Scientist: The target is a ferredoxin thioredoxin reductase alpha chain domain-containing protein from the Terrabacteria group: MQDGVKENFPVGSHVRVKESVIIYHHPEHRKEAFDIKGMEGEVIAVIKEWQSRPVSANYPVYVKFDKKFRAHLQESEIELV

The starting antibody Fv, numbered sequentially within VH and VL, is: VH: QVQLQESGPGLVKPSETLSLTCTVSGFSVGKYYLHWVRQAPGKGLEWLGVIYSYGGTDYNTPFTSRLTISVDTSKNQFSLKLSSVTAADTAVYYCARESSRTFAHWGQGTLVTVSS VL: EIVLTQSPDFQSVTPKEKVTITCRASQSVDFALHWYQQKPDQSPKLLIKHAYILESGIPSRFSGSGSGTDFTLTINSLEAEDAATYYCQQMFGLPYTFGQGTKLEIK

This is the structural model for those sequences.
Amino acid sequence: MQDGVKENFPVGSHVRVKESVIIYHHPEHRKEAFDIKGMEGEVIAVIKEWQSRPVSANYPVYVKFDKKFRAHLQESEIELV
Amino acid sequence: QVQLQESGPGLVKPSETLSLTCTVSGFSVGKYYLHWVRQAPGKGLEWLGVIYSYGGTDYNTPFTSRLTISVDTSKNQFSLKLSSVTAADTAVYYCARESSRTFAHWGQGTLVTVSS
Amino acid sequence: EIVLTQSPDFQSVTPKEKVTITCRASQSVDFALHWYQQKPDQSPKLLIKHAYILESGIPSRFSGSGSGTDFTLTINSLEAEDAATYYCQQMFGLPYTFGQGTKLEIK
Repeated sequence: MQDGVKENFPVGSHVRVKESVIIYHHPEHRKEAFDIKGMEGEVIAVIKEWQSRPVSANYPVYVKFDKKFRAHLQESEIELV
Repeated sequence: QVQLQESGPGLVKPSETLSLTCTVSGFSVGKYYLHWVRQAPGKGLEWLGVIYSYGGTDYNTPFTSRLTISVDTSKNQFSLKLSSVTAADTAVYYCARESSRTFAHWGQGTLVTVSS
Repeated sequence: EIVLTQSPDFQSVTPKEKVTITCRASQSVDFALHWYQQKPDQSPKLLIKHAYILESGIPSRFSGSGSGTDFTLTINSLEAEDAATYYCQQMFGLPYTFGQGTKLEIK
């Protein structure tokens, strides 16, 4: 555990979505609110500054789930696998 | 069994600082986005601000100069301080935890009256 | 700031009737529109999340629909305990905002 930063998810971490997370832009579920709970992926970025993506400021952990799907998540929504 | 409970003085004098604590159980304060919402008597709900799990905050525009939200991980609490209060700050104050990007968990609310 | 305007402000309704409450956003909020019920002297209770997803434990007579700017909460076959004030809320963009509320009274 890192002191004072427990559950940090550095780039390269393998993670699973542990709680209900509704996203609106899944390529196979367009025009719907889709729950990604239980999906696994890899952290590809951790966003500390919100230069061009103000909404993503609330979701700093960028996770790739497959070739077509990535999502910005909160640390509370994921766990290491 | 996620639970949140507000506490603090029910009466605050004008120009002083309103200070409230939300004590939580069933989760760690440092791991979730945590919010304060208030409701003036007979009025609607007003979002005040959020503290993020990484420690940053965002406040609703009218409160940016007066509001501080902070967390105490050792006590599993987070708090609200609102300076320079007036009668317009009389309200029921709620703490809430963000889950599934909604406010699924609320405290019971505590009335704070600002009066001379 | 995204303004949410509910309609009507107040409605008095007979039990067993269908009730429709609308929420209009001043700009698109995608599906990030949530509905809460608040009874006197209680904290708000989440009913519908993400426009149309029923929260666990909420009776199936409640449903939600819409996306973008126009949203609807529907109560089929109203029950006496549904007398409350209903709020829509957006969490698409900061600052997060609530509608002004719809007070529902049972005849």

Colleague: Every structure and every shift in binding here is a computational prediction, not a measurement.

Scientist: What does VH Y32R do in the first round?

Colleague: It is expected to enhance affinity, and becomes the running best. VH Tyr32, in CDR-H1, hydrogen-bonds to the target's Glu19 and rests against its Ser76. Arginine keeps the Ser76 contact and forms a salt bridge with Glu19, so the added charge pairing probably explains the gain.

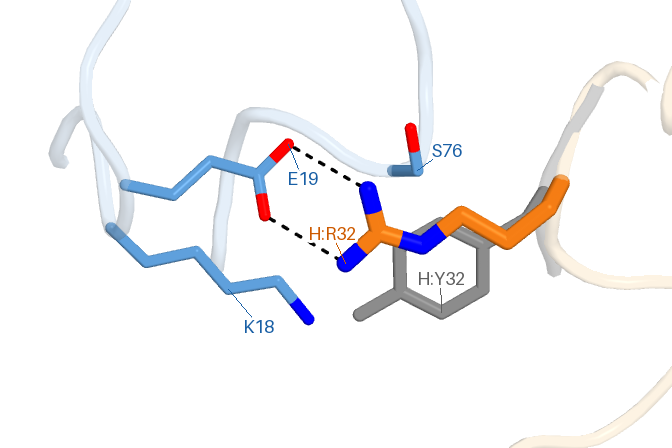
VH Y32R, with the old side chain gray, the new one orange, and target Lys18, Glu19 and Ser76 blue. The close-ups each come from a single predicted structure, whose polar contacts are dashed; the discussion ignores those that don't recur across predictions.

Scientist: What about VH R101T, in CDR-H3?

Colleague: That is expected to reduce affinity sharply, so arginine stays. VH Arg101 lies against target Tyr59, hydrogen-bonds to the His72 backbone and forms a salt bridge with Glu77. Threonine has neither its reach nor its charge, which may be why no reliable complex is predicted.

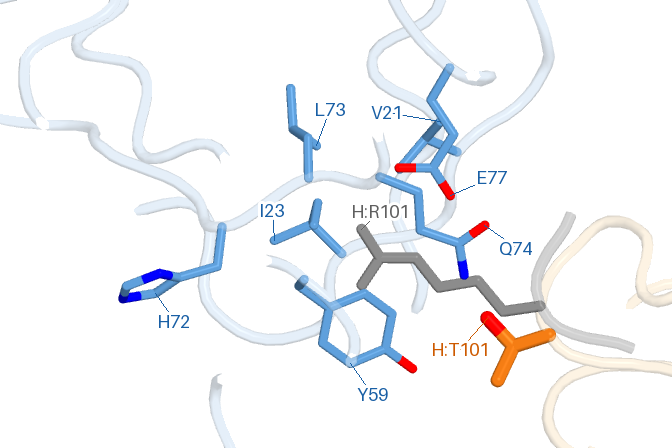
VH R101T overlaid on the earlier pose, near target Tyr59, His72 and Glu77.

Scientist: And VH Y33R together with VH Y54K?

Colleague: A large reduction in affinity is expected, and neither is kept. VH Arg33 retains tyrosine's contacts with target Gln74 and the Asn58 backbone, but stops packing against Asn58. In CDR-H2, Lys54 trades contacts with target Val5, Trp50 and Ala57 for a salt bridge to Glu75. The binder also shifts, and VL Tyr96 loses its hydrogen bond to target Asn58. That disruption may outweigh the new bridge, though neither change can be blamed alone.

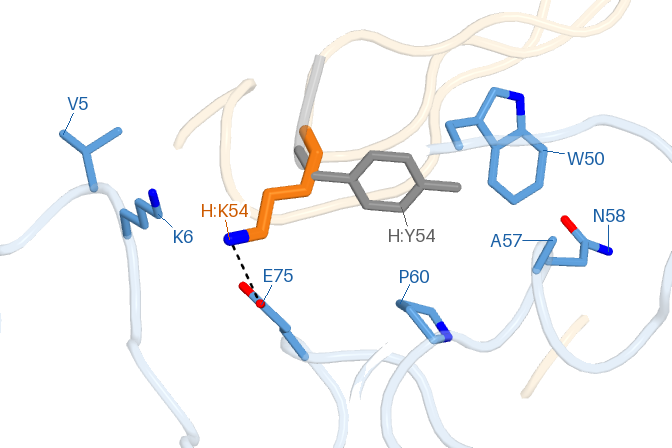
VH Y54K beside target Val5, Trp50, Ala57 and Glu75.

Scientist: How does VH R101V fare?

Colleague: It is expected to reduce affinity greatly and is dropped. The binder can't be placed with confidence, plausibly because a short, nonpolar valine cannot replace arginine's bonds to target His72 and Glu77.

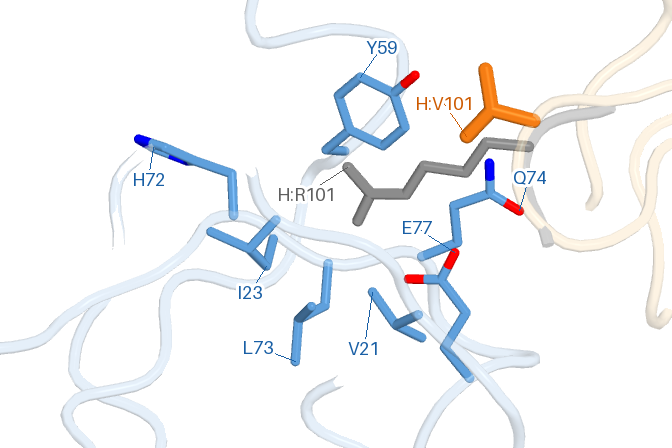
VH R101V overlaid on the earlier pose, near target Tyr59, His72 and Glu77.

Scientist: What happens with VH G56K?

Colleague: Predicted affinity is about the same, so the running best keeps glycine. Neither residue at this CDR-H2 position makes a lasting target contact, leaving the added charge without an evident partner.

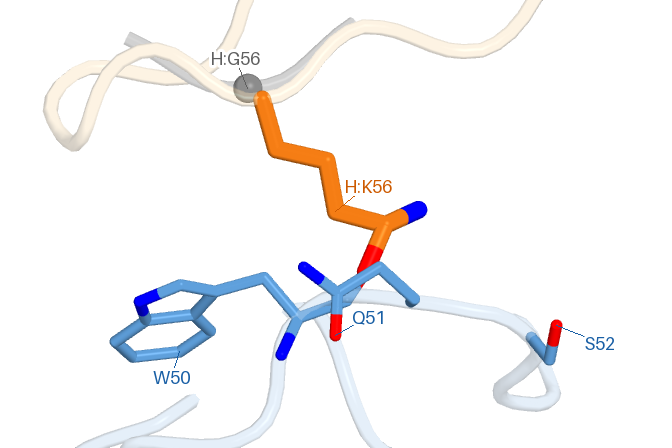
VH G56K with target Trp50, Gln51 and Ser52.

Scientist: And VH Y54R with VH D58N?

Colleague: The pair is expected to enhance affinity, and both join the running best. VH Arg54 replaces tyrosine's contacts with a salt bridge to target Glu75 and a hydrogen bond to the Lys6 backbone. VH Asn58 gives up aspartate's salt bridge to target Arg53 and only grazes target Pro54. The new arginine looks the likelier contributor, but the changes aren't tested separately, and lysine's earlier bridge shows that reaching Glu75 guarantees nothing.

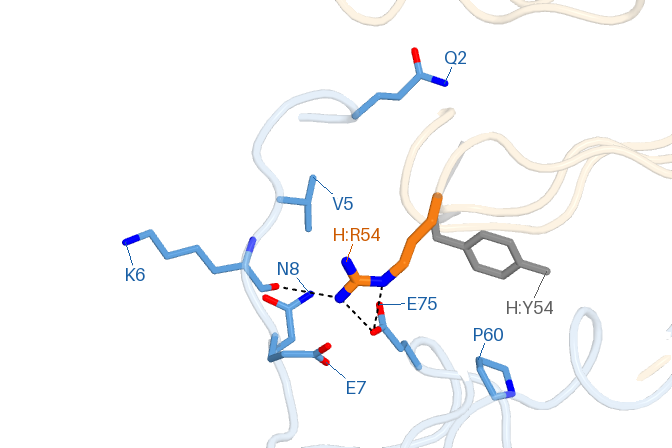
VH Y54R beside target Val5, Lys6 and Glu75.

Scientist: What comes of combining VH R54H, VL H50F and VL Y52K?

Colleague: Together they are expected to reduce affinity, so none carries forward. VH His54 loses the bonds to target Lys6 and Glu75, merely brushing Val5. In CDR-L2, Phe50 still meets target Ile22 but lacks histidine's packing and hydrogen bond with Tyr24, while VL Lys52 loses tyrosine's hold on target Ala33. Packing elsewhere thins too, so the cost may be shared.

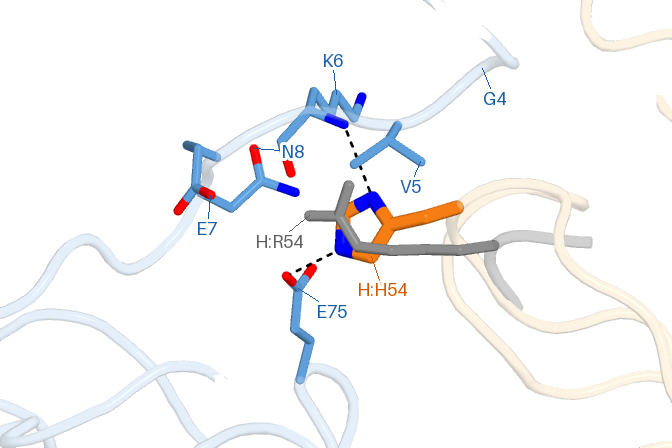
VH R54H beside target Val5, Lys6 and Glu75.

Scientist: How about VH G55N, VL Y52H and VL Y96T?

Colleague: Expected affinity falls steeply, and the set is discarded. VH position 55 has no stable contact either way. VL His52 only skims target Ala33, where tyrosine packs and bonds to the backbone. In CDR-L3, the shorter Thr96 loses the hydrogen bond to target Asn58. VH Tyr52 also lets go of Asn58, and VH Arg54 of target Lys6. A weakened network around Asn58 is one plausible cause.

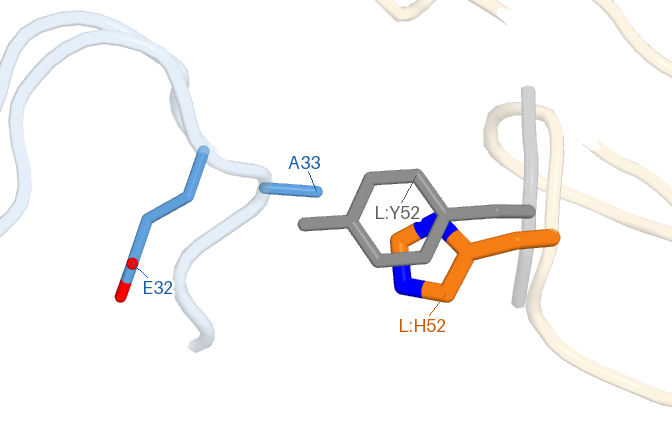
VL Y52H beside target Glu32 and Ala33.

Scientist: What does VH R101F do?

Colleague: It is expected to reduce affinity severely and is rejected, with no dependable binding pose. An aromatic ring could in principle pack against target Tyr59, but bulk apparently cannot substitute for arginine's charge and hydrogen bonding.

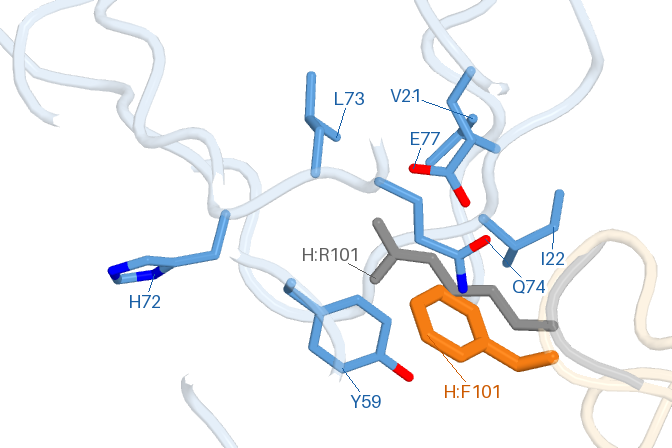
VH R101F overlaid on the earlier pose, near target Tyr59, His72 and Glu77.

Scientist: And VL D30E, in CDR-L1?

Colleague: Affinity is expected to stay essentially level, so aspartate remains. Both residues lie against target Tyr24. The longer glutamate adds a hydrogen bond to target His25, and the contacts don't explain why that brings no gain.

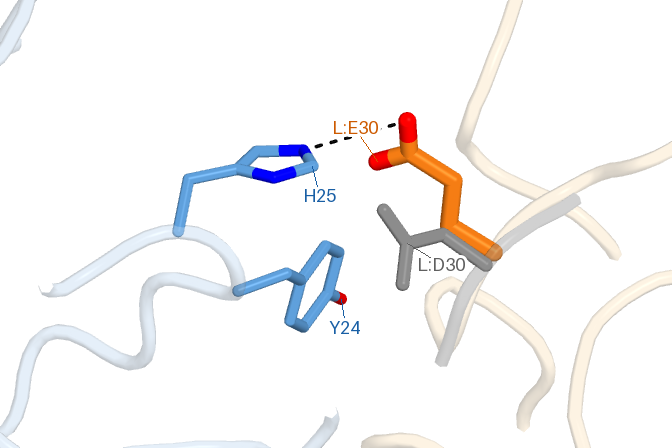
VL D30E beside target Tyr24 and His25.

Scientist: What about VH Y52R plus VL F31S?

Colleague: This round is expected to reduce affinity, leaving the running best unchanged. VH Arg52 keeps the contacts with target Ala57 and Asn58 and adds a salt bridge to Glu49, while VH Ser100 gains packing against target Ser20. However, VL Ser31 touches only target Tyr24, losing a backbone hydrogen bond to it and phenylalanine's packing across Lys31, Glu32 and Ala33. VL His50 stops packing against Tyr24 too. The VL losses may outweigh the VH gains.

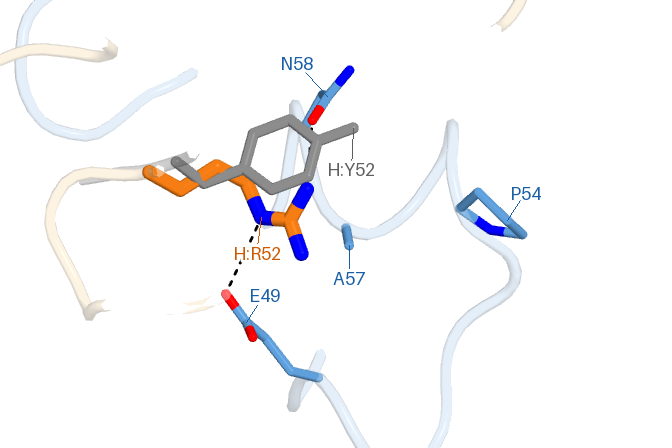
VH Y52R beside target Glu49, Ala57 and Asn58.

Scientist: How do VH R32L, VH R54S and VL I53A fare?

Colleague: They are expected to reduce affinity greatly, and all are dropped. No trustworthy pose emerges. The changes remove the arginines that pair with target Glu19 and Glu75 and shorten the side chain against Ile22, presumably stripping too much support at once.

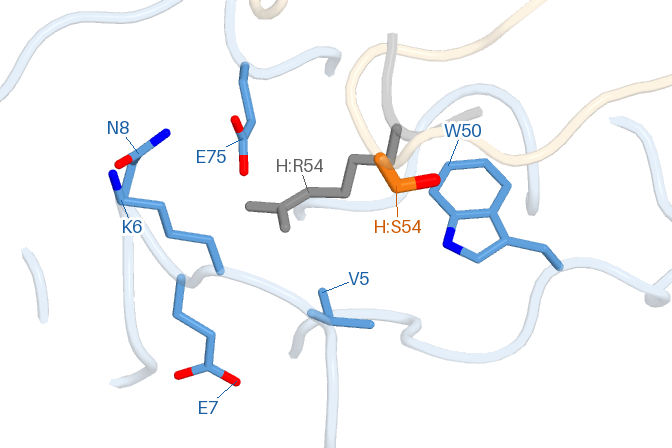
VH R54S with target Val5, Lys6 and Glu75.

Scientist: And VH K31N, VH S53T and VL F31L?

Colleague: Enhanced affinity is expected, and all three enter the running best. VH Asn31 grazes target Ser76, as lysine does, and also Lys6. Where VH Ser53 only brushes target Glu75, Thr53 hydrogen-bonds through its backbone to Lys6. So does VH Gly30, although VH Arg54 loses its own Lys6 bond. VL Leu31 preserves phenylalanine's contacts except with target Lys31, and VL Ile53 gains packing against target Ala33. The new backbone bonds may help, but no single change can take the credit.

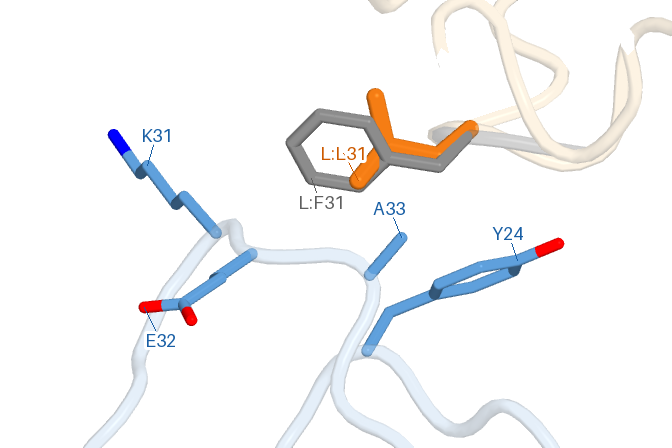
VL F31L beside target Tyr24, Lys31, Glu32 and Ala33.

Scientist: What happens with VH R101K and VL L31G?

Colleague: Predicted affinity drops sharply, so neither stays, and the complex can't be modelled reliably. Lysine keeps the charge but lacks the branched guanidinium group that may help arginine engage target His72 and Glu77 together. Glycine also removes the side chain lying against target Tyr24, Glu32 and Ala33, so lysine's share is uncertain.

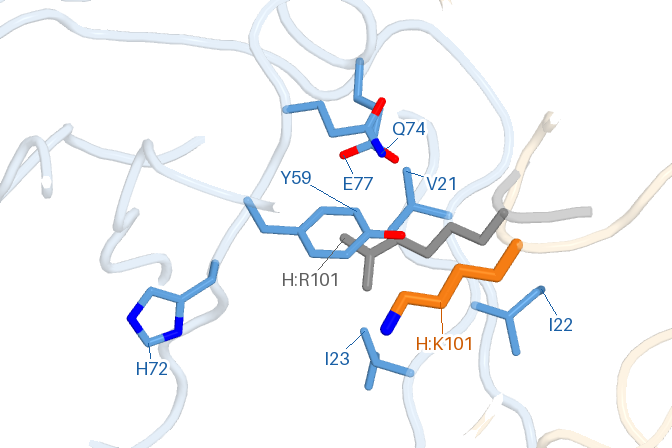
VH R101K with target Tyr59, His72 and Glu77.

Scientist: And VH S99N?

Colleague: Little difference in affinity is expected, and serine stays. Either residue at this CDR-H3 position hardly reaches target Glu19. The bond from VH Gly30 to target Lys6 disappears without evident cost.

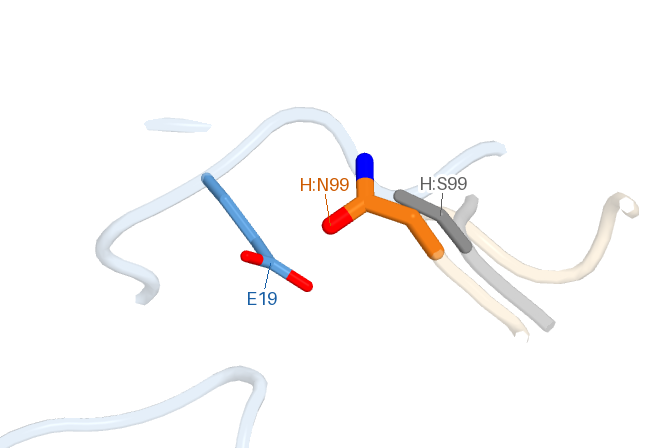
VH S99N near target Glu19.

Scientist: Which design is best overall?

Colleague: The one carrying VH K31N, Y32R, S53T, Y54R and D58N with VL F31L. Its interface is confidently predicted, and the changes are expected to enhance affinity greatly over the start: VH: QVQLQESGPGLVKPSETLSLTCTVSGFSVGNRYLHWVRQAPGKGLEWLGVIYTRGGTNYNTPFTSRLTISVDTSKNQFSLKLSSVTAADTAVYYCARESSRTFAHWGQGTLVTVSS VL: EIVLTQSPDFQSVTPKEKVTITCRASQSVDLALHWYQQKPDQSPKLLIKHAYILESGIPSRFSGSGSGTDFTLTINSLEAEDAATYYCQQMFGLPYTFGQGTKLEIK

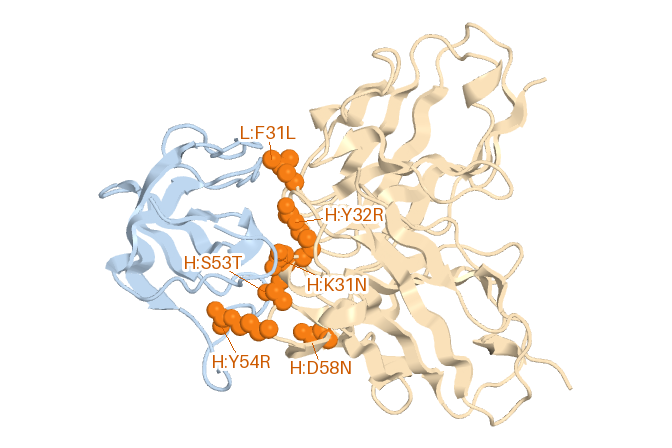
The final complex, with the target pale blue, the binder pale orange and the changed side chains as orange spheres.

Scientist: So what does this target want from a binder?

Colleague: The predictions favor arginines facing its glutamates: VH Arg32 at Glu19, VH Arg54 at Glu75 and especially VH Arg101 at Glu77. They favor keeping VH Tyr33, VH Tyr52 and VL Tyr96 around target Asn58. Along target Ile22, Tyr24 and Ala33, they favor a sizeable hydrophobic residue at VL position 31, alongside VL His50, Tyr52 and Ile53. Only the preferences for VH Arg32 and Arg101 rest on isolated changes.

They argue against uncharged replacements for VH Arg101, shrinking the side chains that pack against the target, and gaining a salt bridge while giving up established contacts. Changes with little target contact, as at VH positions 56 and 99, are expected to offer little.